User: The target is a bacterial T9SS C-terminal target domain-containing protein: MLSVKPISENIPNEFQLYQNYPNPFNPSTEIKFSIPNDVHVNIRIYNLTGEEVLTLLDEDKTTGYYSIIFEGSNFASGVYFYKLEAGSFSDVKKMVLIK

The starting binder is a nanobody, numbered sequentially along its chain: QVQLQESGGGLVQAGGSLRLSCAASGNFSSLYLTGWYRQAPGKERELVASISIFGETDYADSVKGRFTISRDNAKNTVYLQMNSLKPEDTAVYYCAAEEYKGPIRRWPYKLNADYWGQGTQVTVSS

Here is the predicted structure of the unmutated complex.
Amino acid sequence: MLSVKPISENIPNEFQLYQNYPNPFNPSTEIKFSIPNDVHVNIRIYNLTGEEVLTLLDEDKTTGYYSIIFEGSNFASGVYFYKLEAGSFSDVKKMVLIK
Amino acid sequence: QVQLQESGGGLVQAGGSLRLSCAASGNFSSLYLTGWYRQAPGKERELVASISIFGETDYADSVKGRFTISRDNAKNTVYLQMNSLKPEDTAVYYCAAEEYKGPIRRWPYKLNADYWGQGTQVTVSS
């Protein structure tokens, strides 16, 4: 038995969208968020003109802390926004791709 | 297949320093977390430090402030700088790595190793 201790997940108290890391990034970054209850989660990426360029995540998630990778290889350098929608919660943050 | 090769172990007096290296070879394009475990005789293997492909680090409380993990992506190599060594740091140190398994993960991470090195002995004399 490699481990005898139970592994427990941290349970978040609130919805939260975190600033991506690294930022600026080249060409990939991590977007972190938290879900305090089971909910459908959507993350969309927008360019500087407000146009949606990617739906990064669109699925049901259980309560927890999550990380998702945005791969920027096929996108031009510039300013992008990522928006989290989860139930009635919504938040948006800015990220900078520098190739 | 990824192969991990440690180097830099040895005998050092308490208060001294060593730098361990872990070179990755083979099909390693998606190693997500790399790190170091250690195991002293008769004890369980314990995570010492880990680093993500983005450079985020984590340390065991027993080594915080004394050990520093870093990576060189061009060389596919991870380093563990060990300063202010104590006799209780004596152990076999194993490099370990976790493959990228998809874009979404639970956070915070624990290194769940898919690959292990053969180990390098570190002995700290008093």
């Amino acid at each position: 038995m490699l481990s005898v201790k139970p592994i427990s997940e941290n349970i978040p108290n609130e919805f939260q969208l975190y600033q991506n890391y690294p930022n600026p990034f080249n060409p990939s970054t991590e977007i972190k968020f938290s879900i305090p209850n089971d909910v459908h989660v959507n993350i969309r990426i927008y360019n500087l003109t407000g146009e949606e360029v990617l739906t990064l995540l669109d699925e049901d998630k259980t309560t927890g802390y999550y990380s998702i990778i945005f791969e920027g290889s096929n996108f031009a350098s510039g300013v992008y926004f990522y928006k989290l929608e989860a139930g009635s919660f919504s938040d948006v943050k800015k990220m900078v791709l520098i190739k | 297949q990824v192969q991990l090769q440690e180097s830099g172990g040895g005998l050092v007096q308490a208060g001294g320093s060593l730098r361990l290296s872990c070179a990755a070879s083979g099909n390693f394009s998606s190693l997500y977390l790399t790190g170091w475990y250690r195991q002293a005789p008769g004890k369980e293997r314990e995570l010492v430090a880990s680093i993500s492909i983005f450079g985020e680090t984590d340390y065991a409380d027993s080594v915080k402030g004394r050990f520093t993990i870093s990576r060189d992506n061009a060389k596919n190599t991870v380093y563990l700088q060990m300063n202010s060594l104590k006799p209780e740091d004596t152990a076999v140190y194993y490099c370990a790595a976790e493959e990228y398994k998809g874009p979404i993960r639970r956070w915070p991470y624990k290194l769940n190793a898919d690959y292990w090195g053969q180990g390098t002995q570190v002995t700290v004399s008093s």

Model: Every structure and every effect on binding here is computed rather than measured.

User: The first variant is P103G, in the binder's CDR3. The starting design has no reliable pose, so Pro103 has no contacts to go by. Is the swap predicted to impair binding?

Model: No, it improves predicted binding, and this variant becomes the reference, the best design so far. A pose emerges with Gly103 just grazing the target's Ser67 and Ile68. So little contact suggests a backbone effect: glycine may let the loop take a shape that proline forbids.

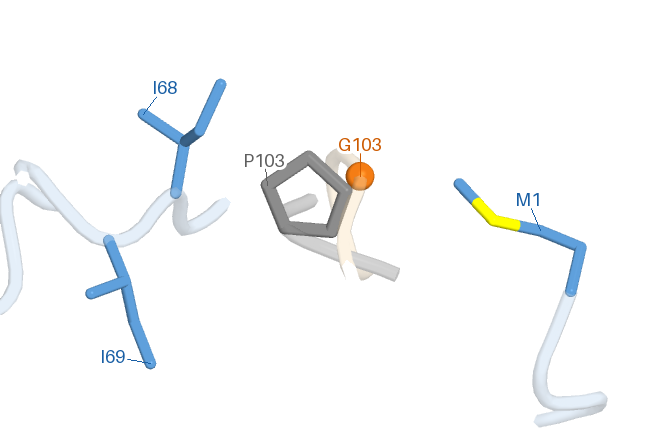
P103G near the target's Met1, Ile68 and Ile69, with the old side chain in gray, the new one in orange and target residues in blue. Each close-up shows one of several predicted models, with close polar atoms joined by dashes; only those that persist from model to model count as bonds in the text.

User: The binder's Tyr32, in CDR1, hydrogen-bonds to the target's Glu30 and rests against Ile69. Its Ile104, in CDR3, nestles among the target's Phe33, Leu57, Lys61, Tyr66 and Ile68. Would Y32K/I104Y be a gain or a loss?

Model: A large predicted loss, and the reference stays. The binder no longer settles into a dependable pose. Losing an aromatic ring at 32 or crowding the site around 104 could each be responsible, and this variant cannot separate them.

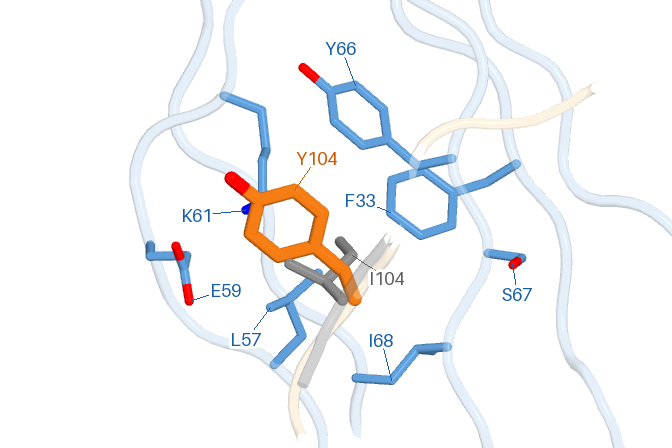
The I104Y swap, with the target's Phe33, Leu57, Lys61, Tyr66 and Ile68.

User: Tyr109, in CDR3, has no lasting contact with the target. Does the Y109M variant bind more tightly or more loosely than the reference?

Model: Neither; it is predicted to bind about as well, and the swap is not kept. Methionine finds no consistent partner either, which probably explains the indifference.

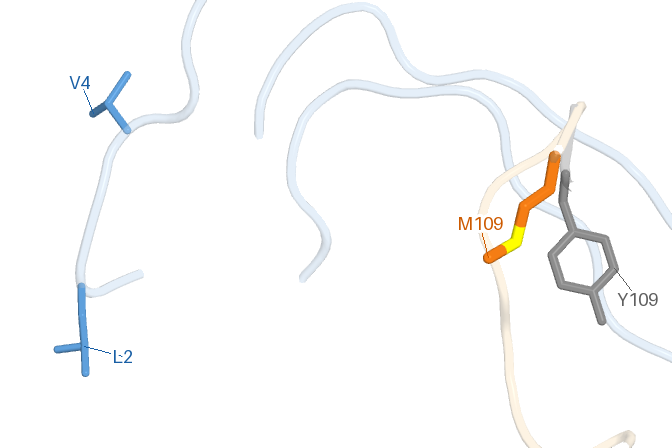
Y109M, with the target's Leu2 and Val4.

User: Say we make I104Y alone, replacing the isoleucine held between the target's Phe33, Leu57 and their neighbors. Gain, loss, or no real change?

Model: Loss, and a large one in the prediction, so Ile104 stays. Again no trustworthy pose forms, showing that this swap needs no help from Y32K to do the damage. The mostly hydrophobic site probably lacks room for a tyrosine ring.

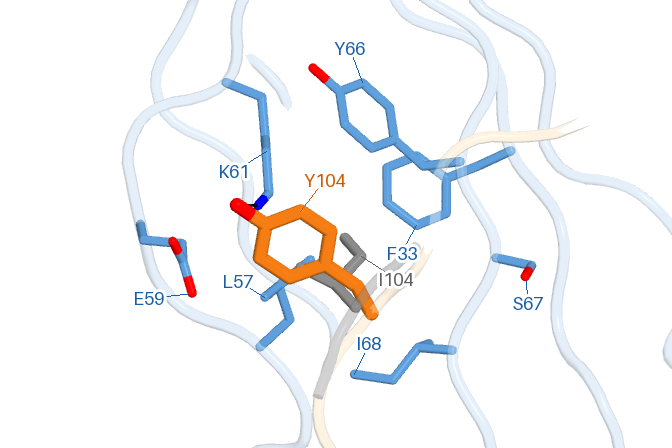
I104Y amid the target's Phe33, Leu57, Glu59, Lys61, Tyr66 and Ile68.

User: Gly103 brushes the target's Ser67 and Ile68, and Ile104 fills that same site. What does G103L/I104L do to affinity?

Model: It reduces predicted affinity sharply, and neither swap is kept. The pose becomes unreliable. Leucine at 103 may restrict the loop, while at 104 it has isoleucine's size but branches farther from the backbone and may fit differently. Either could be the cause.

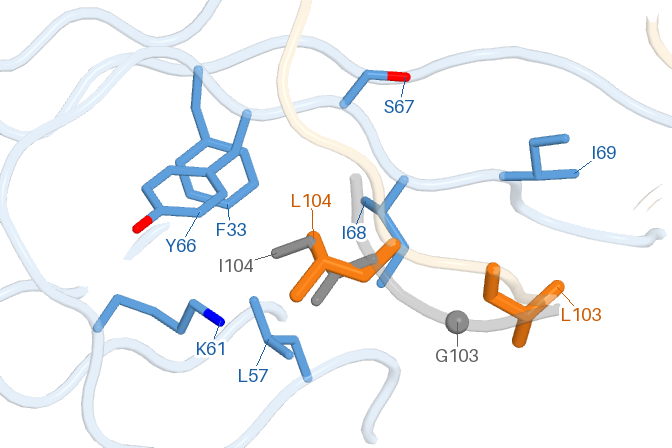
G103L/I104L beside the target's Phe33, Leu57, Tyr66, Ser67 and Ile68.

User: Back to the binder's Tyr32, with its hydrogen bond to the target's Glu30 and its contact with Ile69. Does Y32P impair binding?

Model: Yes, predicted binding is impaired, and the tyrosine is retained. There is no dependable pose to inspect. Proline offers neither the hydroxyl nor the broad ring, and it may also bend CDR1 out of shape.

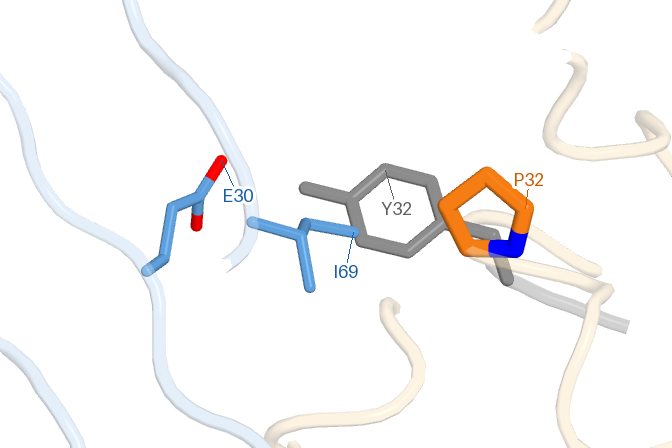
Y32P, with the target's Glu30 and Ile69.

User: Tyr100, in CDR3, lies against the target's Ile69. Would Y100K be a gain or a loss?

Model: A predicted gain, making this the new reference. Lys100 keeps the Ile69 contact and adds a salt bridge to the target's Glu71, while the binder's Tyr32 now also leans on Glu30. Lysine seems to suit the spot because its hydrocarbon stem can cover the isoleucine while its charged tip reaches the acid.

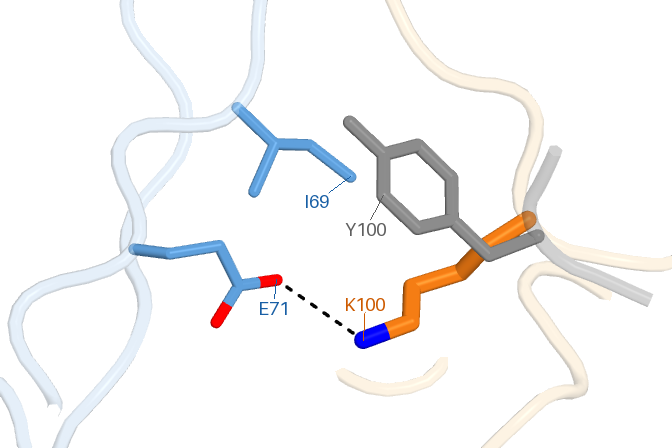
Y100K next to the target's Ile69 and Glu71.

User: Glu56, in CDR2, forms a salt bridge with the target's Lys32 but sits near the like-charged Glu30. Ile104 touches the target's Phe33, Leu57, Lys61 and Tyr66. Does E56M/I104Y bind more tightly or more loosely?

Model: Much more loosely, according to the prediction, so the reference holds. Met56 trades both charge interactions for contact with the target's Tyr21. Tyr104 touches Lys61 and Tyr66 but misses Phe33 and Leu57, and the binder's Phe54 loses the target's Ile69. Given its result alone, I104Y is the likely culprit, though a contribution from E56M cannot be excluded.

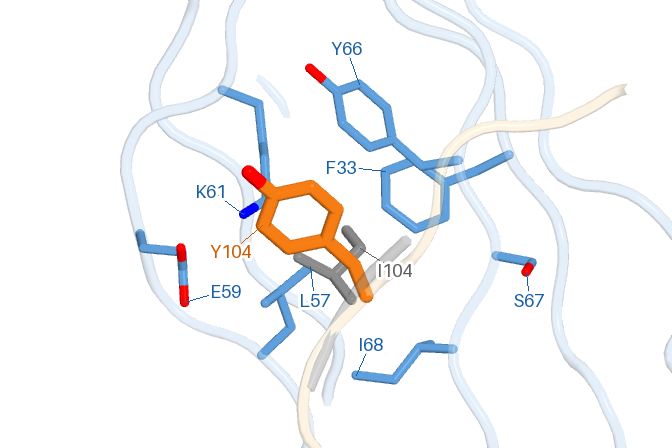
The I104Y swap, with the target's Phe33, Leu57, Lys61 and Tyr66.

User: Thr57, in the binder's CDR2, makes no persistent target contact. Say we introduce T57S: gain, loss, or no real change?

Model: No real change is predicted, and it is not carried forward. Serine also stays clear of the target. A hydrogen bond from the binder's Trp107 to the backbone of the target's Tyr66 drops out, apparently at little cost.

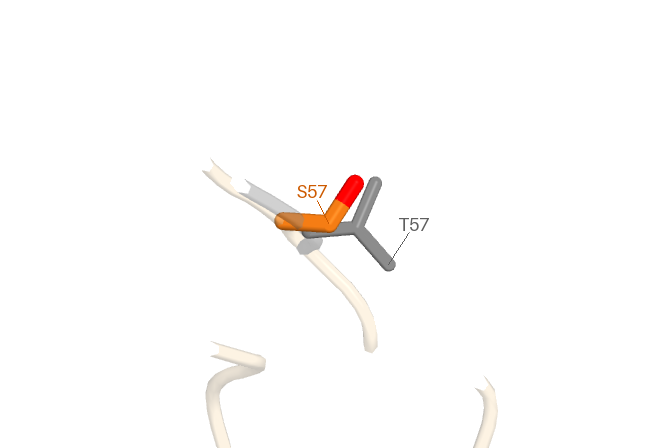
T57S, with no target residue close enough to be drawn.

User: In CDR3, Arg105 shares a backbone-to-backbone hydrogen bond with the target's Ser67, and Tyr109 now skims the target's Ile7. What does R105A/Y109W do to affinity?

Model: It greatly reduces computed affinity, and both swaps are dropped. Ala105 keeps the backbone bond and Trp109 makes fuller contact with Ile7, so the contacts do not explain the loss. Nor can it be assigned to one swap.

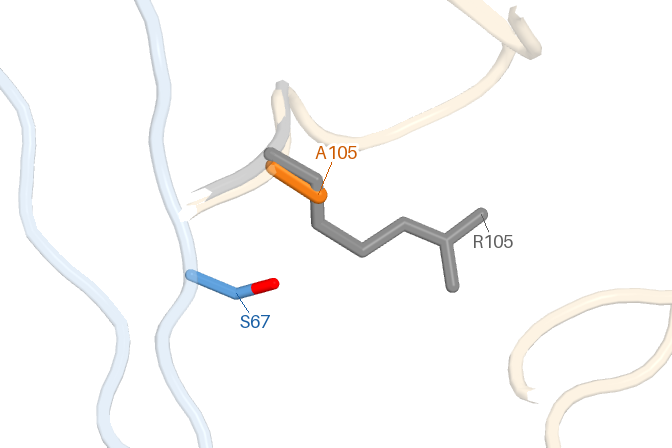
The R105A swap beside the target's Ser67.

User: Pro108, also in CDR3, sits against the target's Ser8. Does P108T impair binding?

Model: No, predicted binding improves, and this becomes the reference. Thr108 only grazes the target's Pro6. The binder's Trp107 picks up Ile7 but loses its Ser67 contact and its bond to the Tyr66 backbone, and the binder's Phe54 lets go of Ile69. That mixed exchange does not clearly explain the gain; removing proline may let the loop settle more comfortably.

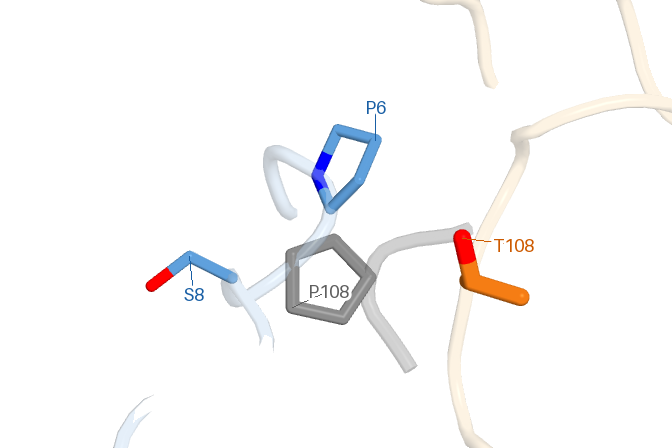
P108T near the target's Pro6 and Ser8.

User: Arg106, in CDR3, hydrogen-bonds to the target's Thr62, Tyr66 and the backbone of Thr63, and also lies along Tyr66. Would R106D be a gain or a loss?

Model: A heavy predicted loss, so Arg106 remains. Aspartate makes none of those hydrogen bonds and has only glancing contact with the target's Tyr65 and Tyr66. It is probably too short, and it cannot donate hydrogen bonds as arginine does to a backbone carbonyl.

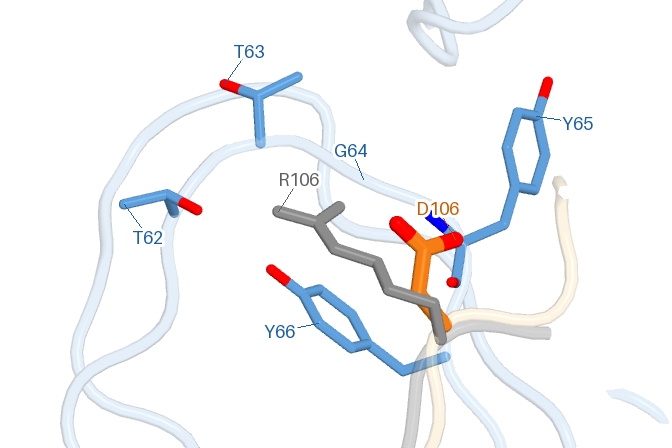
R106D, with the target's Thr62, Thr63, Tyr65 and Tyr66.

User: Phe54, in CDR2, contacts the target's Tyr21, Pro22, Ser28, Thr29 and Glu30. Does the F54M variant bind more tightly or more loosely than the reference?

Model: Far more loosely in the model, and it is set aside. Met54 keeps Pro22, Ser28 and Thr29 and reaches Ile69, but loses Tyr21 and Glu30. Elsewhere, the binder's Lys100 loses its salt bridge, and its Trp107 shifts from Ile7 back to Ser67 and the Tyr66 backbone. A flat, rigid ring probably covers this patch and steadies the interface better than a flexible chain.

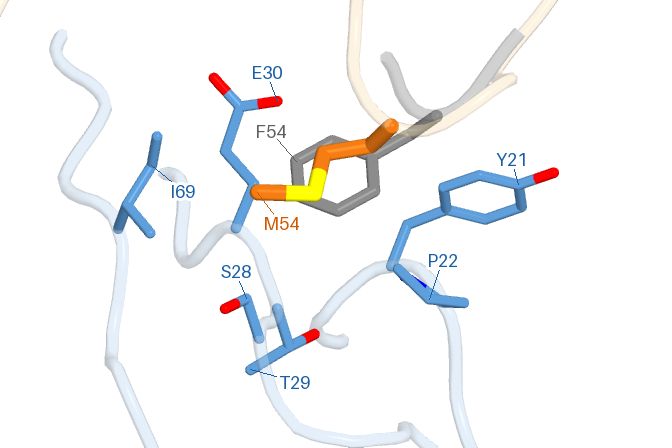
F54M among the target's Tyr21, Pro22, Ser28, Thr29, Glu30 and Ile69.

User: Ile104 still touches the target's Phe33, Leu57, Lys61 and Tyr66, and Arg105 has its backbone bond to Ser67. Say we make I104V/R105K: gain, loss, or no real change?

Model: Gain, by the prediction, and both swaps enter the reference. Val104 keeps those neighbors and adds Ile68, while Lys105 keeps the backbone bond and makes a further hydrogen bond to Ser67. Valine branches near the backbone as isoleucine does, and being smaller it may seat more easily. Because the swaps come together, neither can take the credit alone.

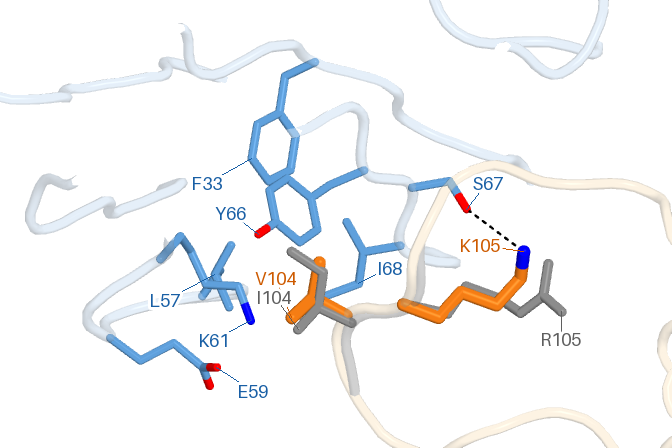
I104V/R105K, with the target's Phe33, Leu57, Lys61, Tyr66, Ser67 and Ile68.

User: Val104 now sits among the target's Phe33, Leu57, Lys61, Tyr66 and Ile68. What does V104E do to affinity?

Model: It reduces predicted affinity steeply, so valine stays. The pose shifts, and Glu104 forms a salt bridge with Lys61 but comes close to the target's negatively charged Glu59. It keeps Leu57 and Ile68 while losing Phe33 and Tyr66. The salt bridge apparently cannot pay for that repulsion and for putting a charge in a greasy site.

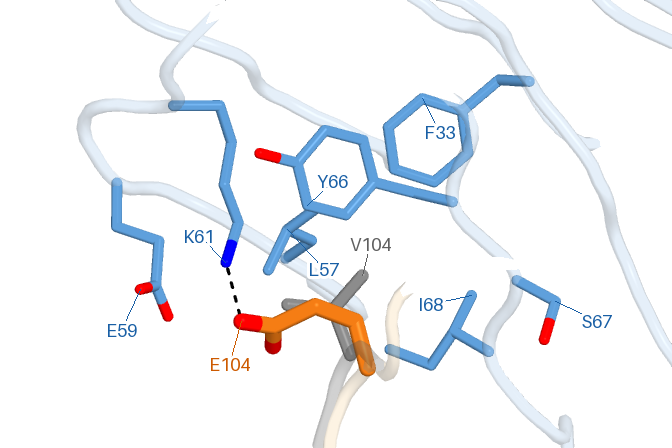
V104E, with the target's Phe33, Leu57, Glu59, Lys61, Tyr66 and Ile68.

User: The binder's Glu56 now has only faint contact with the target's Tyr21 and Lys32. Does E56I impair binding?

Model: No; predicted binding is left about the same, and the reference is unchanged. Ile56 rests against Tyr21, and the binder's Tyr109 gains a hydrogen bond to the target's Glu30. These additions bring no clear benefit, suggesting that position 56 is peripheral.

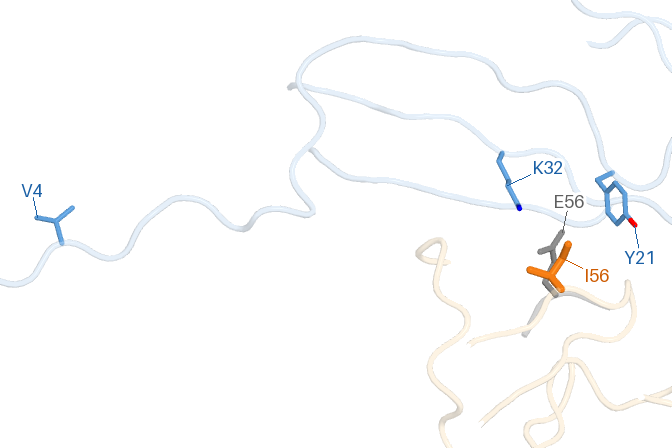
E56I near the target's Val4, Tyr21 and Lys32.

User: Which design comes out best overall?

Model: The one carrying Y100K/P103G/I104V/R105K/P108T, all in CDR3. It has a confidently modelled interface and is predicted to bind far better than the start: QVQLQESGGGLVQAGGSLRLSCAASGNFSSLYLTGWYRQAPGKERELVASISIFGETDYADSVKGRFTISRDNAKNTVYLQMNSLKPEDTAVYYCAAEEKKGGVKRWTYKLNADYWGQGTQVTVSS

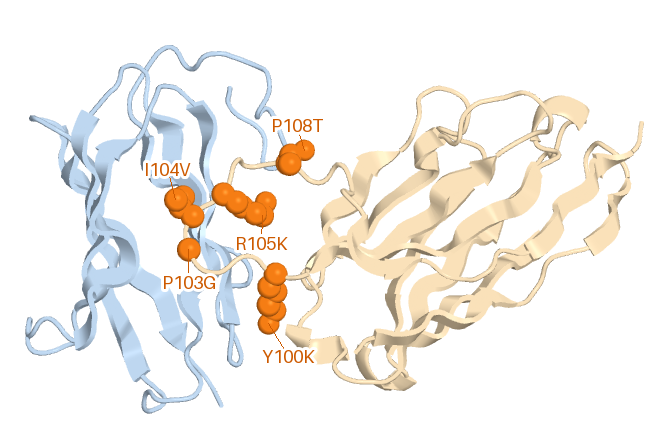
The final complex, with the target in pale blue, the binder in pale orange and the side chains that differ from the start as orange spheres.

User: What does this target want from a binder?

Model: The predictions favor a compact, beta-branched hydrophobic residue at binder position 104, valine or isoleucine, against the target's Phe33, Leu57, Tyr66 and Ile68. They favor arginine at 106 for hydrogen bonds to the target's Thr62, Thr63 and Tyr66, and lysine at 100 to span Ile69 and Glu71. Outside CDR3, they favor aromatic rings: Phe54 over the target's patch around Tyr21 and Pro22, and Tyr32 against Glu30 and Ile69.

The binder's Lys105 and Trp107 pair their backbones with the target strand at Ser67 and Tyr65. Trp107 also touches the target's Val4, Pro6, Tyr18, Lys32 and Tyr66, though no variant tests it. Glycine at 103 and threonine at 108 are both preferred to proline, while binder positions 56 and 57 tolerate the single swaps tried.

The predictions argue against a bulky ring or a negative charge at 104, aspartate at 106, methionine at 54 and proline at 32. G103L/I104L and R105A/Y109W are also disfavored, though only as pairs.